# Reading a nanobody interface on a YebG family protein

The target is a small bacterial protein of the YebG family, and the sequence modelled here may be only one domain of it. The binder is a nanobody, a single antibody domain that reaches its target mainly through three loops: CDR1, CDR2 and CDR3. Every structure and every binding outcome below is a computed prediction; no laboratory measurement of affinity stands behind any of them.

Target sequence: MAVITRYVVEHKGVEKFVTADKKEADQYDKMLDVADNLSEYIEGKGIKIEQSVLEELSIMLSKNKDSLSKLLKGITADVLLTEEKADVVDIEAKKAKKA

Starting nanobody sequence: DVQLVESGGGLVQAGGSLRVSCAASGRTLSLNVMGWFRQAPGKEREFVAAISPFGVVTYYADSVKGRFTISRDSAKNTVYLQMNSLKPEDTAVYYCAAEGPDFFGLSPREEEYDYWGQGTQVTVSS

This is the structural model for those sequences.
Amino acid sequence: MAVITRYVVEHKGVEKFVTADKKEADQYDKMLDVADNLSEYIEGKGIKIEQSVLEELSIMLSKNKDSLSKLLKGITADVLLTEEKADVVDIEAKKAKKA
Amino acid sequence: DVQLVESGGGLVQAGGSLRVSCAASGRTLSLNVMGWFRQAPGKEREFVAAISPFGVVTYYADSVKGRFTISRDSAKNTVYLQMNSLKPEDTAVYYCAAEGPDFFGLSPREEEYDYWGQGTQVTVSS
Repeated sequence: MAVITRYVVEHKGVEKFVTADKKEADQYDKMLDVADNLSEYIEGKGIKIEQSVLEELSIMLSKNKDSLSKLLKGITADVLLTEEKADVVDIEAKKAKKA
Repeated sequence: DVQLVESGGGLVQAGGSLRVSCAASGRTLSLNVMGWFRQAPGKEREFVAAISPFGVVTYYADSVKGRFTISRDSAKNTVYLQMNSLKPEDTAVYYCAAEGPDFFGLSPREEEYDYWGQGTQVTVSS
């Protein structure tokens, strides 16, 4: 029998993510914090969005924050979306070889 | 680790309906994009449908639009595919898939999905 460590990331008391890697758990927790702050900021600017749509939008933006930063610096959406598709393919191929 | 298990496949008459389910275990996937793919004998695996984490956005292959509905129950960590008006060409092994935890994109590309189930057979007879 081996001792197995699991890190649980909760959001508003609900389990959202579990991993054996503490760094991965911390990064996921930070992603959720960023999403919460994005939601709060958008609401503070007065745009009225249905709550579940706002939360999903904020999570999407948080998970894609590096691309969002590049957009704000003037890189175009079509360039970034093309690069993201290529990056996903590279990651998938590497994961398949590891298996 | 993540395990995806499909269920609910079977034999159905053309024009009939069937609902397949996908249960996730080992890890909560409530914030992951989920999808369904299918593979008919002798064909490449093809995209069927995808759903965003909160169900706000769904995306369907043209061949199934209006006939198939993807849905999810985050509390049960389960994704569903309701298939109506089934045709013989819908015969395939249906696979449940999930994007990785770092990604958010509803895409028909297999490469964006990290986790896969073993599949469930759906056979539509004339």

Residues are numbered sequentially along each chain shown.

## The site and the three loops

The site combines a short strand, E15 to T19, with the faces of several helices. Greasy target residues such as Y28, L32, I59, M60 and V88 sit among charged ones: acids E24, E55, E56 and E92, and lysine K63.

In the starting model, CDR1 covers the strand and Y28 through binder residues R27, T28 and L31. CDR2 meets E55 and E56 through S52, F54 and V56. CDR3 spans the rest, with P101 against F17 and Y28, F104 against E56, M60 and K63, and its far end near V88 and E92.

## Along CDR3 and the tip of CDR2

The first mutant, D102E/F103Y/D114S, changes three CDR3 residues. D102 grazes K63, F103 rests against V88 and I91, and D114 sits near the like-charged E92 while forming a salt bridge with K95. The predicted binding call is improved relative to the parent, so this mutant becomes the new parent. E102 and Y103 both just brush K63, and S114 touches nothing steadily. Removing a negative charge near E92 may help, but the three substitutions cannot be separated.

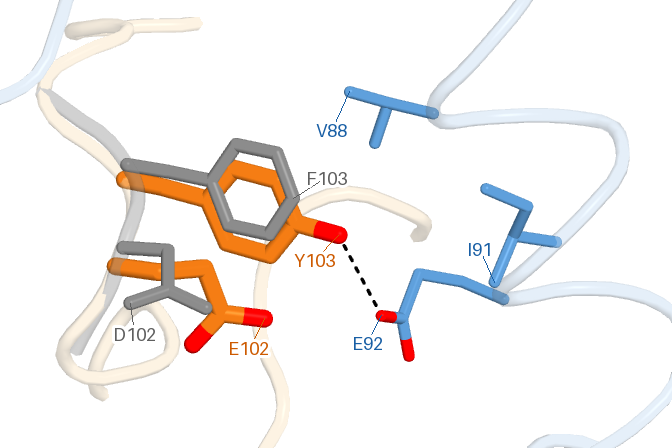
The binder's D102E and F103Y substitutions near target residues V88, I91 and E92, with old side chains in gray, new ones in orange and the target in blue. Dashes in these pictures mark polar contacts in a single prediction; the description keeps to bonds found in a majority of the models.

F54L changes the tip of CDR2, where F54 lies against S52, E55 and E56 of the target and its backbone hydrogen-bonds to E56. Modelled in complex with the target, the F54L variant is seemingly no different as a binder, and the parent stays. L54 keeps the backbone bond and the contacts with E55 and E56, and adds I59. Leucine is also nonpolar, which probably lets it stand in here.

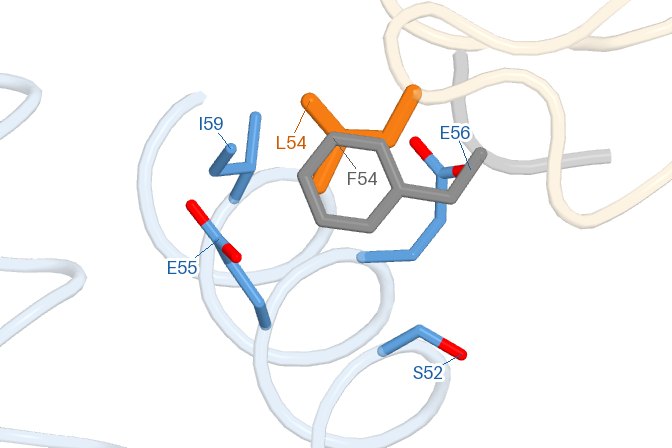
The binder's F54L substitution beside target residues S52, E55, E56 and I59.

P53R/R109N/E111I spans two loops. P53 brushes E56, R109 lies along K85, and E111 rests against E92. The predicted status is affinity sharply diminished versus the parent, which is kept. The model cannot place the new side chains reliably, so no contacts explain the drop or divide the blame.

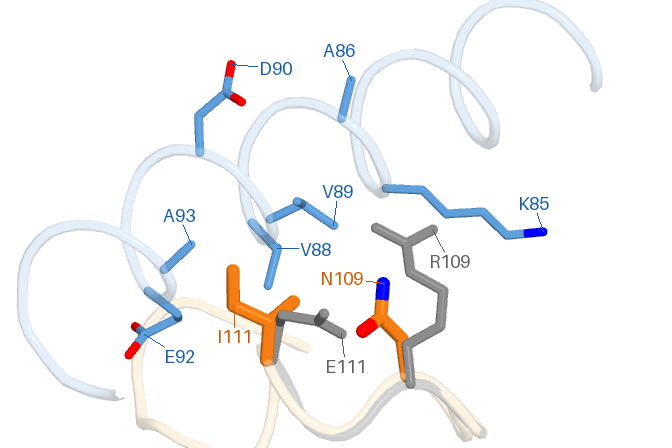
R109N and E111I laid onto the earlier design's pose, near target residues K85, A86, V88, V89, D90, E92 and A93.

S52G/F104L touches CDR2 and CDR3 together. The binder's S52 hydrogen-bonds to E56, while F104 fills a space among E56, I59, M60 and K63. The predicted binding verdict is much worsened, and the parent stands. The pose is again unreliable. Glycine has no side chain to replace serine's hydrogen bond, a plausible part of the loss, but the effect of F104L is not isolated.

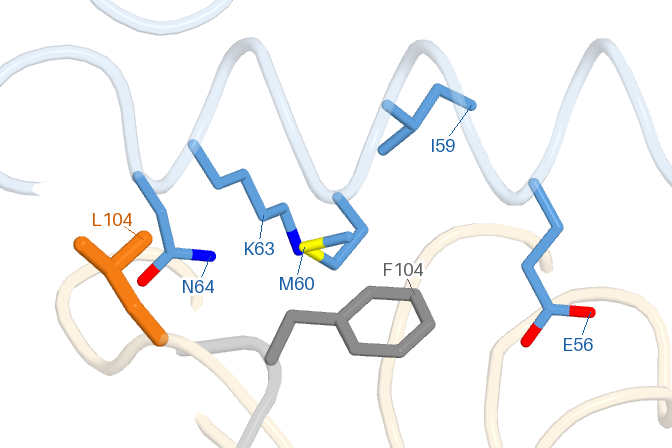
The binder's F104L substitution among target residues E56, I59, M60, K63 and N64.

## CDR1 and the middle of CDR3

N32D places an acid in CDR1 at a position where N32 makes no steady contact with the target. When it is introduced into the parent, predicted binding declines, so the parent is unchanged. D32 has no trustworthy placement, and the contacts do not say why a silent position should matter.

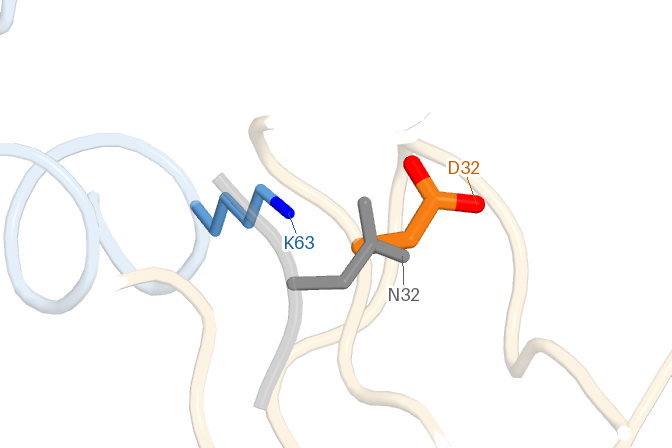
The binder's N32D substitution near target residue K63.

G105R puts a long, positively charged side chain in the middle of CDR3, where G105 touches nothing steadily. Affinity after G105R is predicted to stand above that of the parent, and the mutant takes over as parent. R105 skims E84 and V88. Attraction between the arginine and the acidic E84 is a reasonable explanation, though the contact is light.

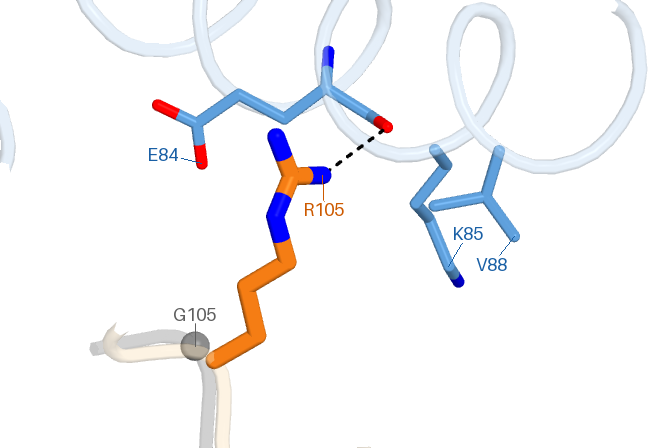
The binder's G105R substitution near target residues E84, K85 and V88.

## Where CDR2 and CDR3 share the helices

F54L/E102G is built on this new parent, where F54 lies against E55 and E56 and E102 grazes K63. The predicted binding call is weakened relative to the parent, which remains. L54 again adds I59 and keeps its backbone bond to E56, while G102 grazes Y28 and K63. Nearby, P101 loses its contact with F17. The pair alone cannot show which substitution costs more.

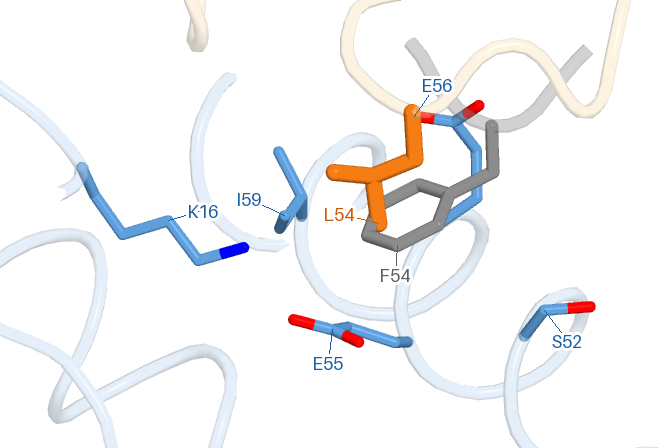
The binder's F54L substitution with target residues K16, S52, E55, E56 and I59.

F54L alone separates one half of that pair, replacing the same contacts with E55 and E56. Modelled in complex with the target, this variant is seemingly a weaker binder, and the parent stays. L54's own contacts look as full as before, but R27 loses its hydrogen bond to the backbone of V18 and T28 loses E15. The same substitution was neutral before R105 arrived, so its effect seems to depend on the surrounding sequence; the contacts do not show how.

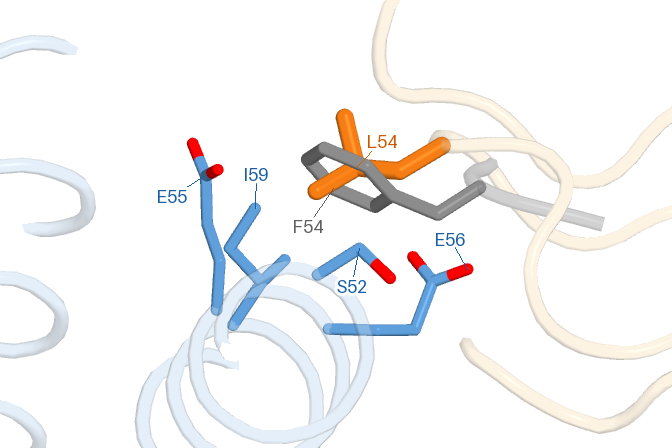
The binder's F54L substitution, made alone, with target residues S52, E55, E56 and I59.

P101L changes a CDR3 proline that rests against F17 and Y28 and whose backbone hydrogen-bonds to K63. The predicted status is affinity diminished versus the parent, which holds its place. L101 reproduces all of those contacts, so the cause is not at the residue itself. Proline is more rigid than leucine, and a looser loop could be the cost.

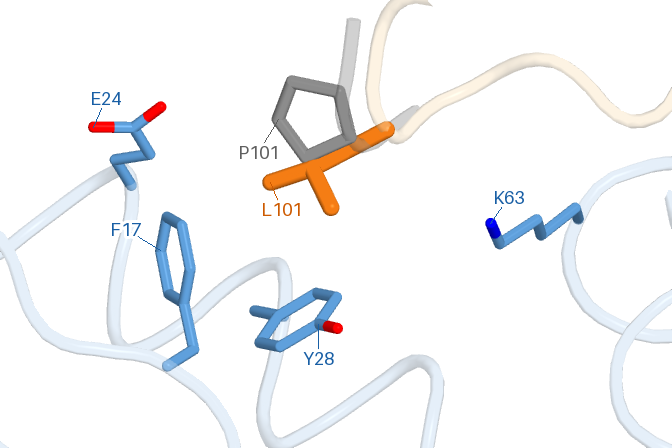
The binder's P101L substitution near target residues F17, E24, Y28 and K63.

N32D/E102G pairs the CDR1 acid with a glycine in CDR3; N32 makes no steady contact and E102 grazes K63. The predicted binding verdict is worsened, and the parent continues. D32 now forms a salt bridge with K63, and G102 still brushes that lysine. One attractive new bond evidently does not rescue the pair, and R27's bond to the backbone of V18 is lost.

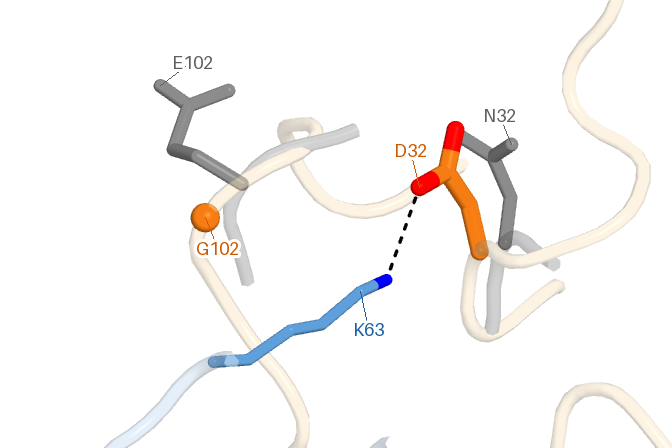
The binder's N32D and E102G substitutions near target residue K63.

P101G/E102G puts two glycines side by side. P101 supplies the contacts with F17 and Y28 and the backbone bond to K63; E102 only grazes K63. When the pair is introduced into the parent, predicted binding falls steeply, and the parent stays. G101 makes no steady contact, although the backbone of G102 gains a hydrogen bond to N64. Losing proline's nonpolar surface probably hurts, but the neighboring glycine may contribute.

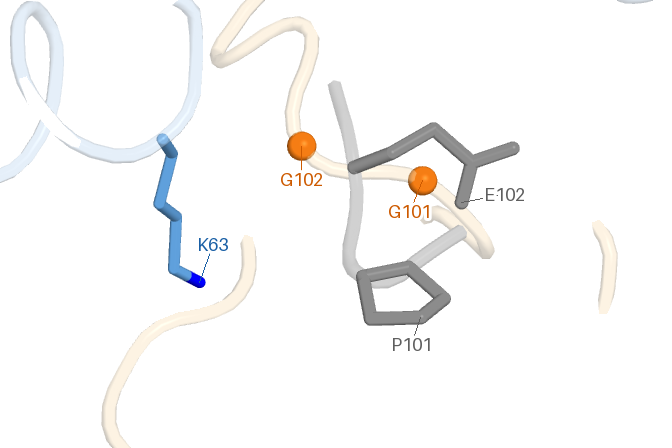
P101G and E102G near target residue K63, with the old binder laid onto the new pose.

## The far end of CDR3 and its partners

E112A shortens a charged CDR3 side chain that lies against V88. Affinity after E112A is predicted to stand above that of the parent, and this mutant becomes the new parent. A112 still meets V88, and R105 now rests there too. A small nonpolar side chain probably suits valine better than a charged one, and here no second substitution clouds the reading.

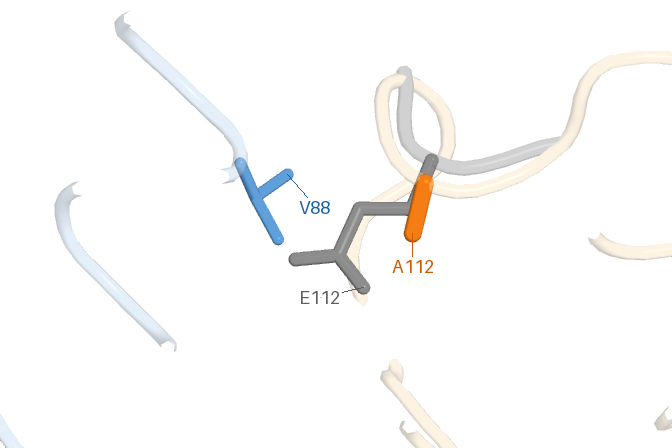
The binder's E112A substitution against target residue V88.

F54N/E111Y returns to the CDR2 tip and adds an aromatic ring in CDR3. F54 lies against E55 and E56, and E111 against V88. The predicted binding call is strongly weakened relative to the parent, which is retained. Neither new side chain is placed dependably. Polar asparagine is a poor substitute for phenylalanine's greasy surface, but E111Y may share the blame.

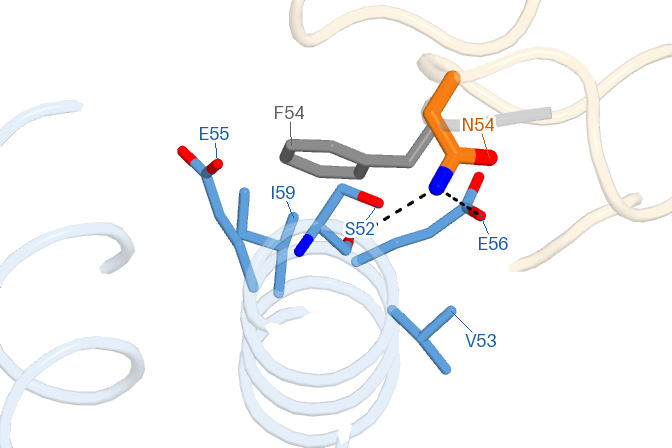
The binder's F54N substitution near target residues S52, V53, E55, E56 and I59.

L31F/P101I/S114N alters three positions. L31 rests against K16 and Y28, P101 against F17 and Y28, and both have backbone hydrogen bonds to K63; S114 is idle. Modelled in complex with the target, the variant is seemingly a weaker binder, so the parent remains. F31 spreads over H11, K16, Y28, L32 and I59, I101 trades F17 for M31, and N114 stays idle. Both backbone bonds survive. More contacts do not bring a better prediction, and the contacts leave the reason open.

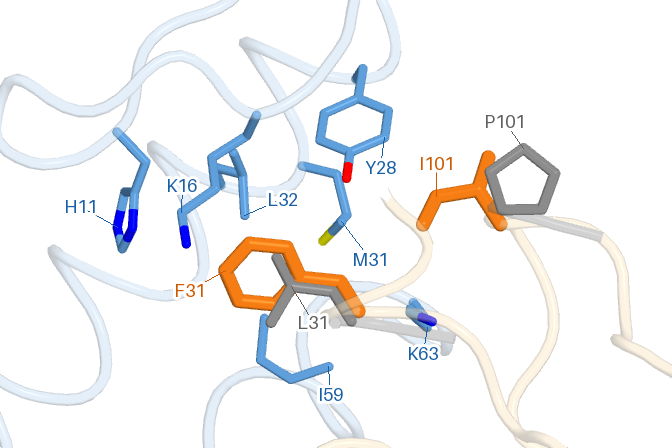
The binder's L31F and P101I substitutions among target residues H11, K16, Y28, M31, L32, I59 and K63.

S30N/V56R/E111W changes all three loops. S30 brushes K16, V56 lies against V53 and E56 with a backbone bond to E56, and E111 meets V88. The predicted status is affinity greatly diminished versus the parent, which is kept. The new side chains have no dependable positions, so the loss cannot be assigned, even though an arginine near E56 might look appealing on charge alone.

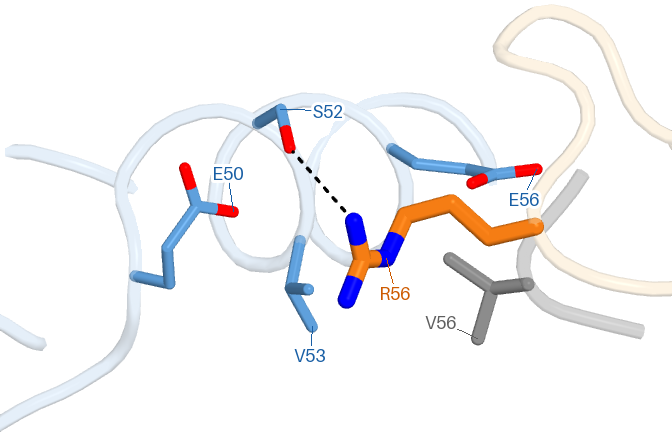
The binder's V56R substitution near target residues E50, S52, V53 and E56.

R109W/E111F places two aromatic rings at the far end of CDR3, where R109 lies against V88 and V89 and E111 against V88. The predicted binding verdict is steady, and the parent is not replaced. W109 keeps both valines, while F111 shifts to E92. The preserved valine contacts may explain the even result, though opposing effects could also cancel.

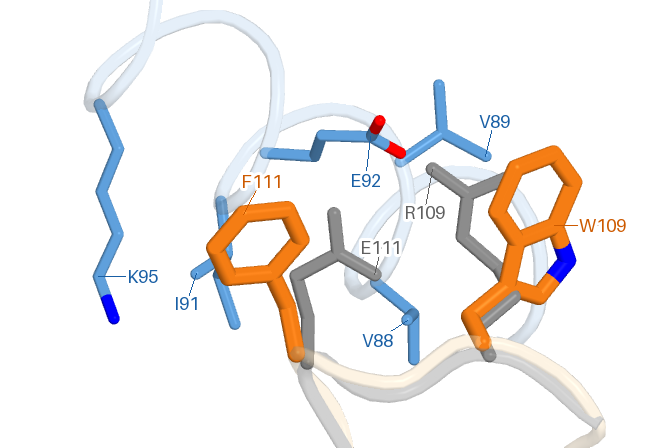
The binder's R109W and E111F substitutions near target residues V88, V89, I91, E92 and K95.

L31W/F104M enlarges a CDR1 side chain and removes a CDR3 ring. L31 rests against K16 and Y28, with its backbone bonded to K63; F104 covers E56, M60 and K63, with its backbone bonded to N64. When the pair is introduced into the parent, predicted binding drops severely, and the parent stays. The pose is unreliable. Tryptophan may be too bulky for leucine's place, but the pair does not isolate it.

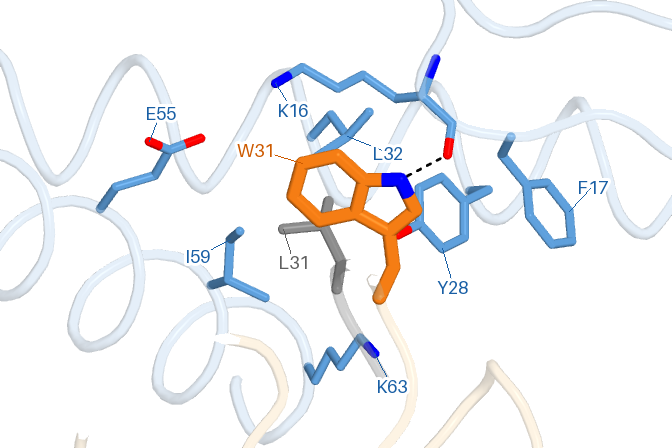
The binder's L31W substitution near target residues K16, F17, Y28, L32, E55, I59 and K63.

E102T/R109L removes two charges from CDR3. E102 grazes K63, and R109 lies against V88 and V89. Affinity after E102T/R109L is predicted to stand above that of the parent, and this mutant is carried forward. T102 still brushes K63, while L109 only skims V88. In the starting model R109 sat near the like-charged K85, so losing its positive charge may help, but the two substitutions were never separated.

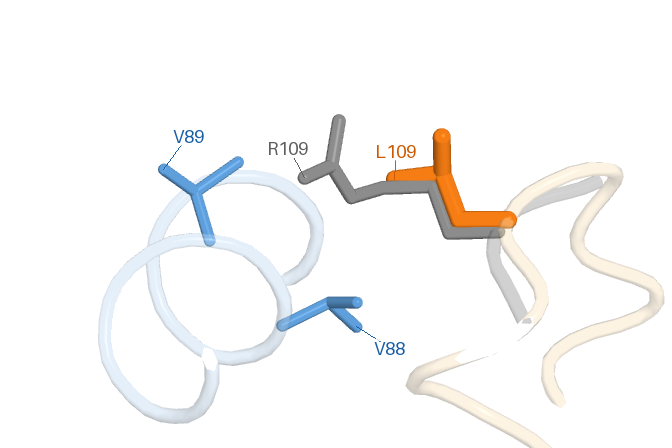
The binder's R109L substitution near target residues V88 and V89.

That last mutant is the overall best, predicted to bind far better than the starting design, with moderate confidence in its modelled interface.

Final nanobody sequence: DVQLVESGGGLVQAGGSLRVSCAASGRTLSLNVMGWFRQAPGKEREFVAAISPFGVVTYYADSVKGRFTISRDSAKNTVYLQMNSLKPEDTAVYYCAAEGPTYFRLSPLEEAYSYWGQGTQVTVSS

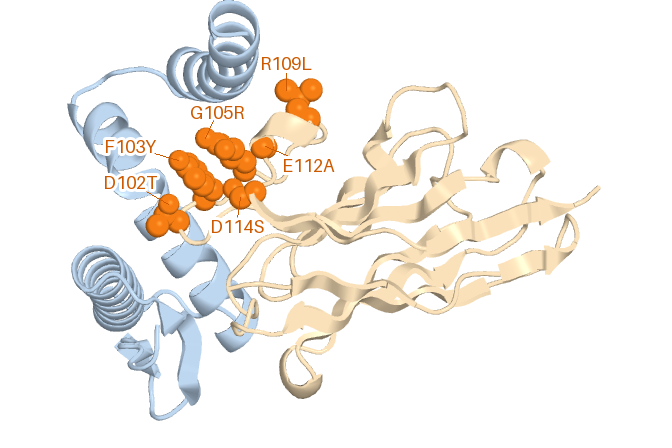
The whole final complex, with the target in pale blue, the binder in pale orange and the side chains that differ from the start as orange spheres.

## What this target wants from a binder

The predictions favor keeping a nonpolar core. L31 serves Y28 and K16, and larger rings there appear only in weaker mutants, always alongside other changes. P101 suits F17 and Y28: leucine alone is weaker, and isoleucine and glycine fare no better in combinations. F104 should probably stay aromatic, since leucine and methionine both appear in much weaker pairs. F54 is the safer choice over E55 and E56, because leucine's effect varies with its surroundings.

Around that core, R27, T28, S52 and V56 supply contacts worth preserving, though none was tested alone. Near V88 and E84, the predictions favor arginine at 105 and alanine at 112, both supported by single substitutions. Threonine at 102, leucine at 109 and serine at 114 belong to improved combinations, so their separate value is unknown.

The predictions advise against an acid at 32, even though it can pair with K63, and give no support for glycine at 102. Position 111 is unresolved: isoleucine, tyrosine and tryptophan appear only in much weaker combinations, while phenylalanine appears in a neutral one. The broader lesson is that added contacts alone do not predict a better binder here; fit and charge must be judged together.